# Replacing side chains in a minibinder against a GntR family regulator

The target is a bacterial transcriptional regulator of the GntR family.

Target sequence: MDRRGTSVARTKAADAGAARPEGASPARARGRALPSSAAPEAHGLASKPLYRQVREALIRRMVDGVWAPGAPLPSEMQLAAELRVSQGTVRKALDEMAAENLVVRRQGRGTFVARHDEDRILFQFFKLVSDDGVRRFPESRVLSIAKGKASEDEAQALALVRGARVIRIRRMRALDGVPILVEDLALPETLFPGLVEAGVPNNVYGVYAARYGVTVARAREKLKAVAAPAEDAAVLGVPAGTPALLIDRLAFSLEEQPVEWRVSLCLTGTMHYLSDLT

The binder is a 92-residue protein with four helices.

Starting design: MSIYTEQEKKYYFYLMVSGAAVKYLRNGEKGKFVKSMLKIFKLMIEEYGKGKNLPSEDEMMEEIMDIADEADDAEELKEDLIELVEELFELL

Here is the predicted structure of the unmutated complex.
């Protein structure tokens, strides 16, 4: 709550940025993406370059899910026409985004939305990595989805009142077709109306934010070494009792509300949990 | 060594501000929206801050309020908030 930041550097940008059109946001400058008469008054004060405005618009579309992770973007020519900018401006924006791993250029095939594993992006806490150090993004397959009255354990974990309802999701995650974990998610139904009917996407935290306004900001994890239960082992294609890592995560919103209880059973034969402590 | 790149961490902050915007657009609760945005920026500063001269909470609040008051639609609101995240990252 009480942030002791000084005011100097952002004030410089904000005060010069007080030359924003109409005192308006840069996104009002969609008319600025139409670089016509509505030129910002701060043109002589290092106004944001047009390719940066294009970059922001493309990031918004990606966050909104207009293009799925791994999906192709429209061509540079199509984007230039749509955004009313030059093709060179679009190319510069995409080049910068590719350098930041937001998109991937594939020679002769176009530009694609980078795949992001939201669990790894939550810099707090999901740190399961391959032993060889190569970063890979797992695929997910929903095994079941249902809704119903919260169990006693779900109500306690999610701080729900008596009679509250939850959405239950069981999914398996794999790297290159090889199962690495199976997990059970419980979500308060009231926070995610219609999720069951809309379907569970691979990028659940992204969809929580973009579709439901639920932003996961913190999580608490309990880790235990366990013998894989028979049901989980069967899903993972391993013998019952195989040593595994149990990750019991409770995720919290910006408002500190519990929003997801996730229990993952993870194979560690070629994977480990990596935590850099400071 | 961190297992996350700086760009991957930035992407989640774009998601956070987009989520706050979606919630605000749905319920109209500007006060809660401002509080959520300030928490997001606190998290950014805690993760990346290195004792630099950063905007005060009051300055951030004023900027967030200006964006909320002046955005014409959902796309503009989200794009303005993404820009604000990028501007703060440039200071960090």
């Amino acid at each position: 709550m009480d942030r002791r930041g000084t005011s100097v550097a952002r004030t410089k940008a904000a005060d010069a940025g007080a030359a924003r059109p109409e005192g308006a946001s840069p996104a009002r400058a969609r008319g600025r993406a139409l670089p016509s008469s509505a030129a910002p008054e701060a043109h002589g004060l290092a106004s944001k370059p047009l390719y940066r405005q294009v970059r922001e618009a493309l990031i918004r579309r990606m966050v909104d899910g207009v293009w799925a992770p791994g999906a192709p973007l429209p061509s540079e020519m199509q984007l230039a026409a749509e955004l009313r900018v030059s093709q060179g401006t679009v190319r510069k924006a995409l080049d910068e985004m590719a350098a930041e791993n937001l998109v991937v250029r594939r020679q002769g095939r176009g530009t694609f939305v980078a795949r992001h594993d939201e669990d790894r992006i939550l810099f707090q806490f999901f740190k399961l990595v391959s032993d060889d150090g190569v970063r890979r993004f797992p695929e997910s397959r929903v095994l079941s989805i249902a809704k119903g009255k919260a169990s006693e354990d779900e109500a306690q974990a999610l701080a729900l009142v008596r009679g509250a309802r939850v959405i239950r999701i069981r999914r398996m995650r794999a790297l290159d077709g090889v199962p690495i974990l199976v997990e059970d998610l419980a979500l308060p139904e009231t926070l995610f109306p219609g999720l069951v009917e809309a379907g569970v996407p691979n990028n659940v935290y992204g969809v929580y934010a973009a579709r439901y306004g639920v932003t996961v900001a913190r999580a608490r994890e309990k880790l235990k070494a366990v013998a894989a239960p028979a049901e989980d082992a069967a899903v993972l294609g391993v013998p019952a009792g195989t040593p595994a890592l149990l990750i019991d995560r409770l995720a919290f919103s910006l408002e500190e509300q519990p929003v997801e209880w996730r229990v993952s059973l993870c194979l560690t034969g070629t994977m480990h949990y990596l935590s850099d402590l400071t | 060594m961190s297992i996350y790149t700086e760009q991957e961490k930035k992407y989640y902050f774009y998601l956070m501000v987009s989520g706050a915007a979606v919630k605000y657009l749905r319920n109209g609760e500007k006060g809660k929206f401002v509080k959520s945005m300030l928490k997001i920026f606190k998290l950014m500063i805690e993760e990346y801050g290195k004792g630099k001269n950063l905007p005060s909470e009051d300055e951030m609040m004023e900027e967030i309020m200006d964006i909320a008051d002046e955005a014409d639609d959902a796309e503009e609101l989200k794009e303005d908030l993404i820009e604000l995240v990028e501007e703060l990252f440039e200071l960090l």

The site includes a charged target helix bearing R55, E56, R60 and D64, with nonpolar I59 and V63 among them. Binder helix 4 lies against this helix, helix 1 reaches across target H116, I121 and T215, and helix 2 meets the target loop at L254 and E255.

All structures and binding changes described here are computed by a prediction model, with nothing measured in the lab.

## Trial 1: L15I, E79D and E87V

With L15I, E79D and E87V, predicted affinity is higher than at the start, and this becomes the working design. On binder helix 1, I15 keeps leucine's contact with target G206 and adds the nonpolar V63 and I121. On helix 4, the shorter D79 preserves the salt bridge to target R60, while V87 meets target L34 where glutamate had no stable partner. Added hydrophobic packing may explain the gain, but the binder also shifts, and no replacement can be credited alone.

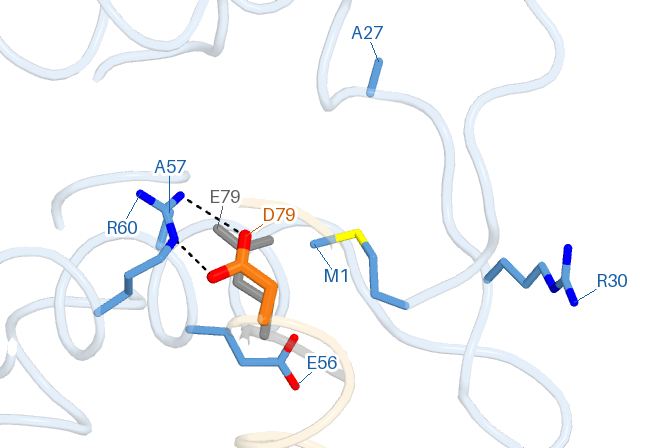
E79D near target E56, A57 and R60, with the old side chain gray, the new one orange and target residues blue. These views use one predicted model apiece and draw its polar contacts as dashes; the text follows the consensus of the predictions, so the two can differ.

## Trial 2: F13Y and K78V

The pair F13Y and K78V scores far below the working design and is dropped. Binder F13 has no lasting target contact, whereas K78 lies against target R60 and pairs with D64. Valine cannot form that salt bridge, which is a plausible cause. However, the model cannot place the variant reliably, and F13Y may contribute.

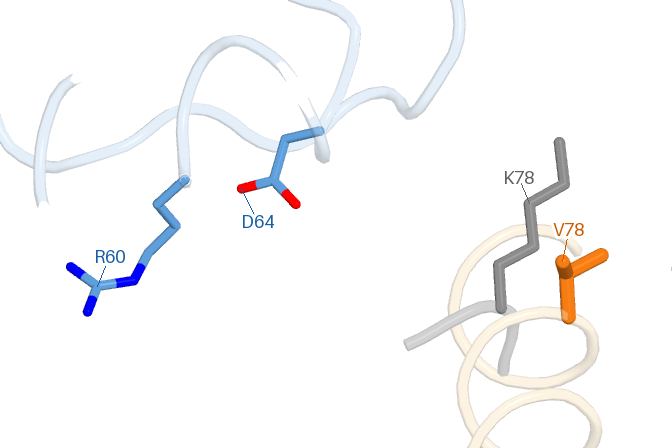
K78V beside target R60 and D64.

## Trial 3: K23L and R26E

Together, K23L and R26E on helix 1 are predicted to be severely damaging, so neither stays. Binder K23 forms a salt bridge with target E255, and R26 donates a hydrogen bond to the backbone of target Y212. Leucine has no charge, and glutamate cannot serve as that donor. These losses probably matter, although the variant's position is too uncertain to inspect.

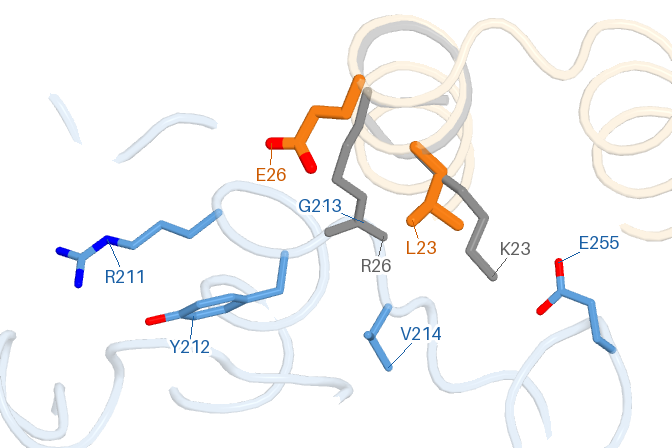
K23L and R26E overlaid on the earlier pose, near target Y212, G213 and E255.

## Trial 4: K78P

K78P alone makes the design far less likely to bind, by the model, and is discarded. Again no reliable placement emerges. Like valine, proline removes the charge that pairs with target D64, and it may also distort helix 4. Both results suggest that lysine is useful here, without separating charge from helix stability.

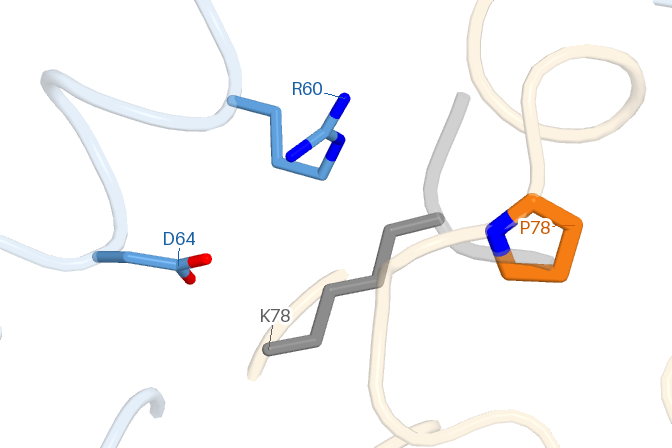
K78P overlaid on the earlier pose, beside target R60 and D64.

## Trial 5: I40T

Predicted affinity is lower with I40T, so isoleucine stays. On helix 2, I40 rests against target L254, which the smaller, polar threonine only grazes. The binder shifts, and its Y11 loses target I121. A leucine surface probably suits a larger nonpolar partner.

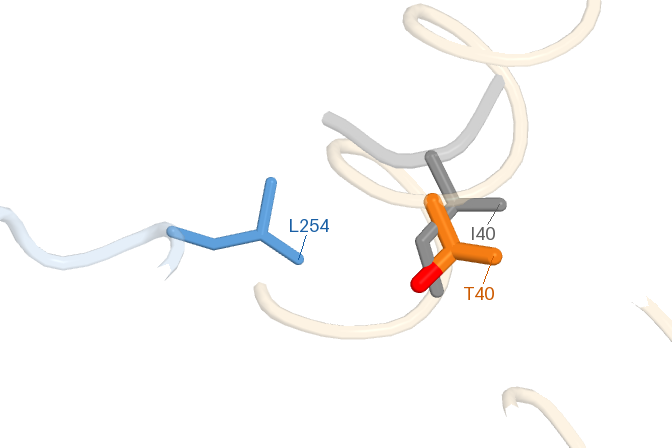
I40T next to target L254.

## Trial 6: E70F and E83Q

Combining E70F and E83Q scores far below the working design, which stands. Binder E70, on helix 3, pairs with target R30 and R32, while E83, on helix 4, pairs with target K48 and hydrogen-bonds to the R32 backbone. In the rearranged complex, F70 meets target R4 and Q83 has no stable partner. Removing acids from beside this basic stretch is a likely cost, though their shares are unknown.

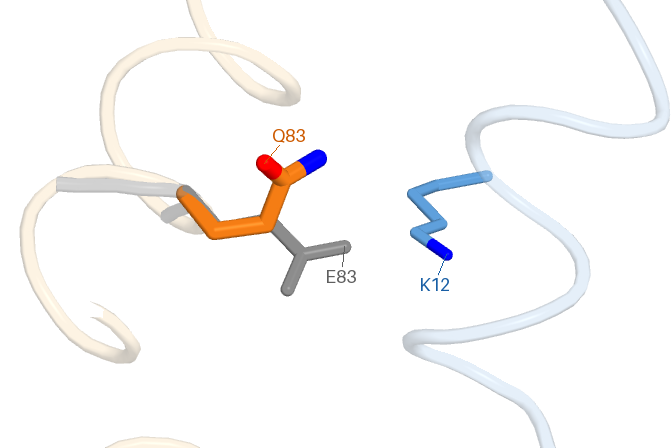
E83Q with the old binder overlaid on the new pose, showing target K12.

## Trial 7: E8N

E8N is predicted to be advantageous and joins the working design. In the loop before helix 1, E8 forms salt bridges with target R120 and R135, whereas N8 only brushes target H116 and R120. As the binder shifts, its Y14 gains target L102, but other contacts disappear. The contacts do not readily explain this gain, a reminder that a salt bridge is not always worth keeping.

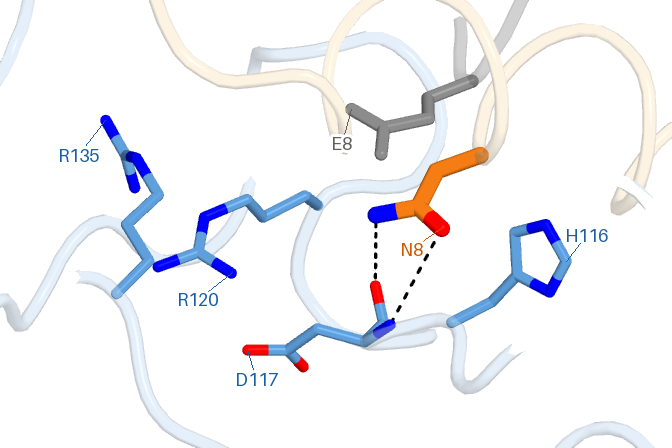
E8N among target H116, D117, R120 and R135.

## Trial 8: K10Y and E83Q

With K10Y and E83Q, predicted affinity is much lower, and both are rejected. On helix 1, Y10 removes a positive charge near target R55 but gives up the salt bridge to target E100. Binder Q83 hydrogen-bonds to target K48 and the R32 backbone, yet lacks glutamate's charge pairing with K48. E83Q has now accompanied two large drops, which suggests the charge matters, although neither trial isolates it.

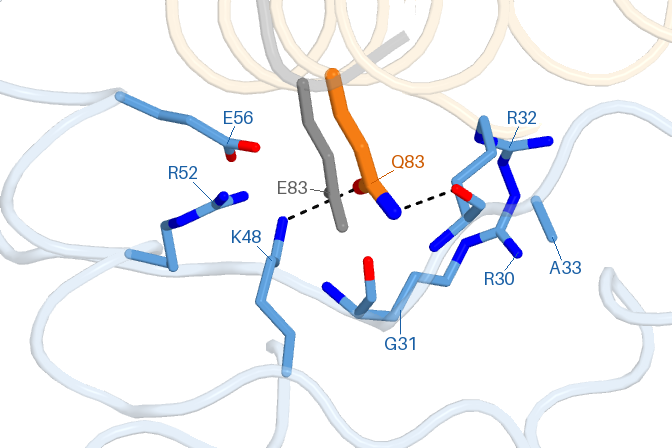
E83Q near target R32, K48 and E56.

## Trial 9: A20V, E75G, D80I and E86L

The set A20V, E75G, D80I and E86L is predicted to be damaging and is left behind. Binder position 20 touches the target only lightly either way. The other replacements strip helix 4 of salt bridges to target R60, R28 and R55, respectively. Binder L86 does settle against target R55, E56 and I59, but that packing apparently cannot offset the combined losses.

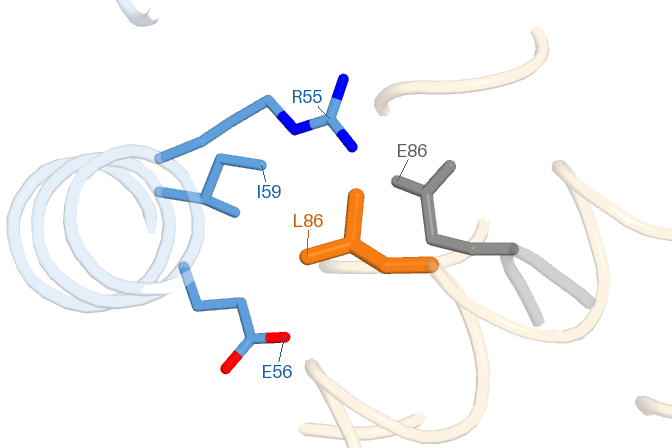
E86L beside target R55, E56 and I59.

## Trial 10: Q7E and V87E

A variant carrying Q7E and V87E is less likely to bind, by the model, and is not kept. Binder Q7 only skims the target, while E7 lies against target R120 and hydrogen-bonds to Q124. Position 87 has no stable target contact in either complex. These contacts leave the drop unexplained, though the shift does bring binder E86 near the like-charged target E56.

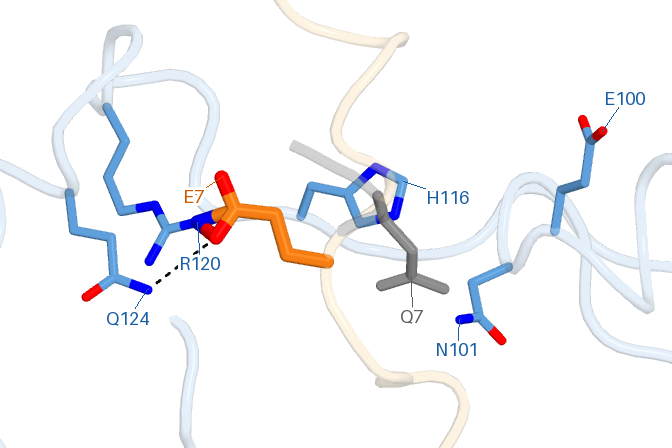
Q7E with target E100, H116, R120 and Q124.

## Trial 11: D69N and E75K

D69N with E75K scores below the working design, so both are set aside. Position 69, on helix 3, has no regular target partner before or after. Binder K75 still touches target R60, but a positive charge now replaces the acid that paired with it. That reversal is the likelier cause, consistent with trial 9.

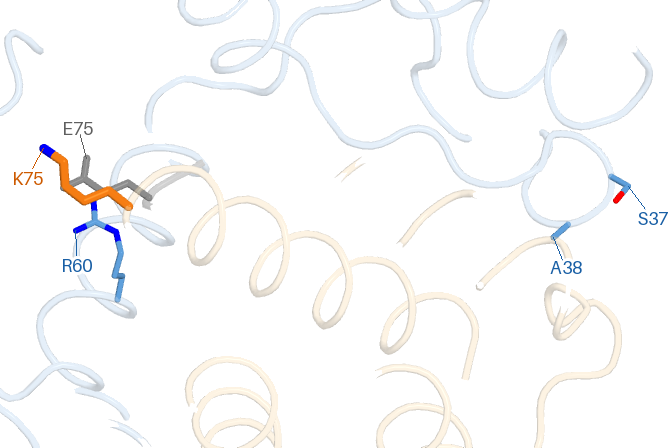
E75K near target S37, A38 and R60.

## Trial 12: D72E and E86D

Predicted affinity is higher with D72E and E86D, and both enter the working design. Binder loop position 72 makes no lasting target contact with either acid. On helix 4, D86 keeps the salt bridge to target R55 with a shorter side chain, unlike the earlier leucine. Elsewhere, binder K23 and S36 gain packing against target E255 and L254, and the N8 backbone hydrogen-bonds to target H116. The benefit may come from a closer overall fit.

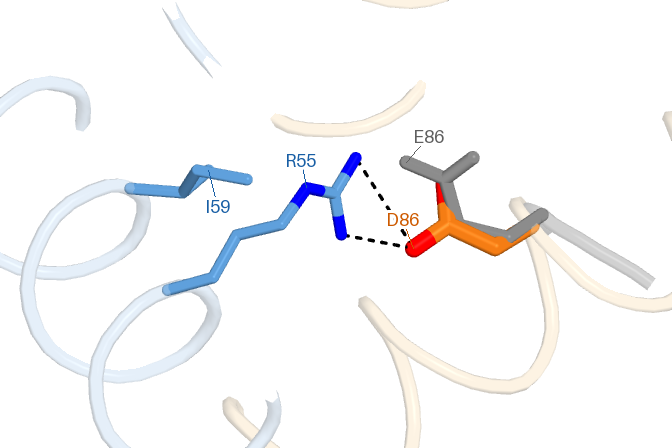
E86D beside target R55 and I59.

## Trial 13: Y4K, E72D, E76G and L88F

The combination Y4K, E72D, E76G and L88F scores above the working design and replaces it, returning position 72 to aspartate. Binder K4 loses tyrosine's contact with target R120, G76 loses glancing contacts with target S25 and R28, and D72 remains unengaged. F88 offers target L34 an aromatic ring in place of leucine. Meanwhile, binder Y11, Y12 and I15 gain target V63, R120 and A209, respectively. Better seating of helix 1 may be responsible, but no single replacement is isolated.

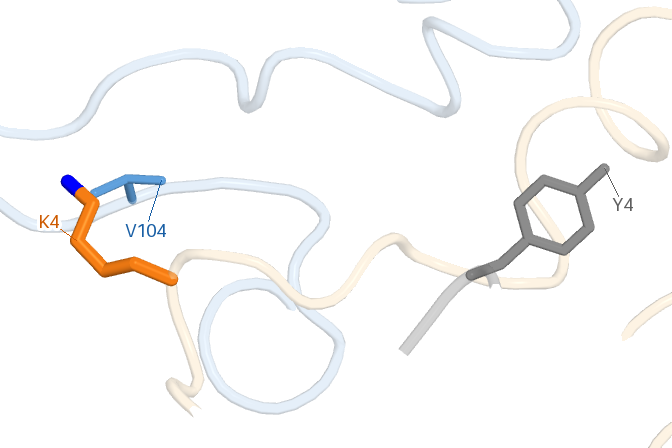
Y4K with the old binder overlaid on the new pose, showing target V104.

## Trial 14: Y11A

Y11A is predicted to be highly damaging, and tyrosine is retained. From helix 1, its ring lies against target V63, L102 and H116. Alanine loses these partners and touches target D117 in a shifted complex. A methyl group presumably leaves too much of this largely nonpolar patch uncovered.

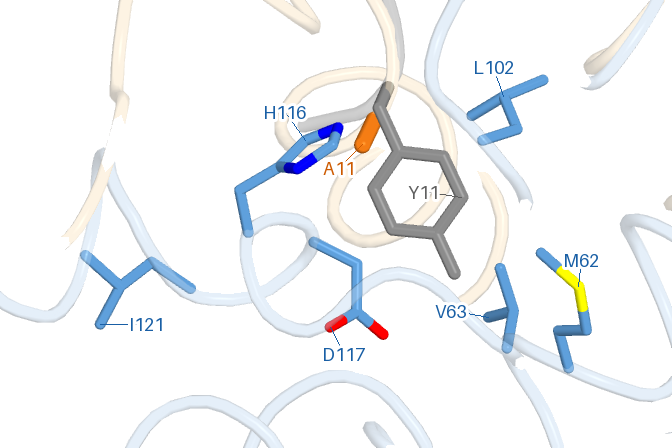
Y11A among target V63, L102, H116 and D117.

## Trial 15: I40V

With I40V, predicted affinity is lower, leaving the working design unchanged. Both side chains only graze target L254, so the local contact explains little. The binder shifts, its R26 and I67 losing target P193 and R32 while its K23 gains a salt bridge to target E255. Since threonine and valine are both smaller than isoleucine, bulk here may help position helix 2.

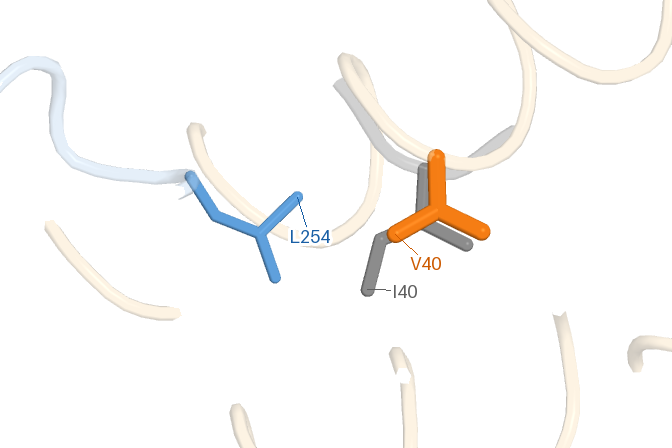
I40V next to target L254.

## The resulting design

The best design overall comes from trial 13 and scores far above the start, with a confidently predicted interface. It carries Y4K, E8N, L15I, E76G, E79D, E86D, E87V and L88F.

Final design: MSIKTEQNKKYYFYIMVSGAAVKYLRNGEKGKFVKSMLKIFKLMIEEYGKGKNLPSEDEMMEEIMDIADEADDAEGLKDDLIELVDVFFELL

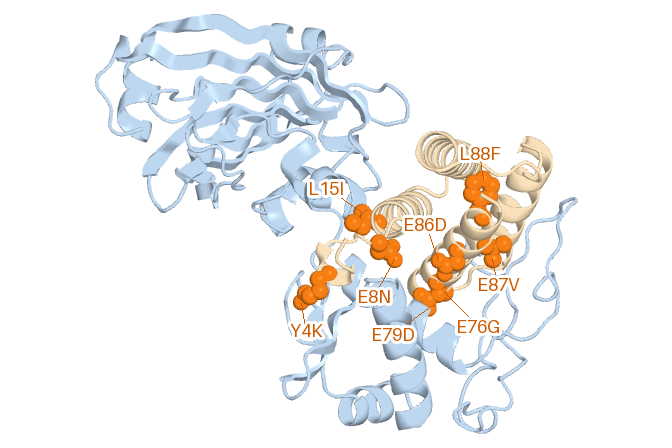
The whole final complex, with the target pale blue, the binder pale orange and side chains that differ from the start as orange spheres.

## What this target wants from a binder

The predictions favor large aromatic and nonpolar side chains on binder helix 1. Y11, against target V63, L102 and H116, has the clearest support, and Y12, Y14 and I15 extend that surface. Binder V87 and F88 contribute to another hydrophobic patch around target L34.

They also favor complementary charges. Binder E75 and D79 pair with target R60, E83 with K48, D86 with R55, E70 with R32, and K78 with D64. Most evidence for these pairs comes from combined replacements, so the pattern is firmer than any individual assignment.

By the model, it is best to avoid shrinking binder Y11 or I40, putting proline at 78, removing the basic K23 and R26 together, or neutralizing or reversing those paired acids. Charge is not favored everywhere, however: at binder position 8, neutral asparagine is predicted to do better than a salt-bridged glutamate.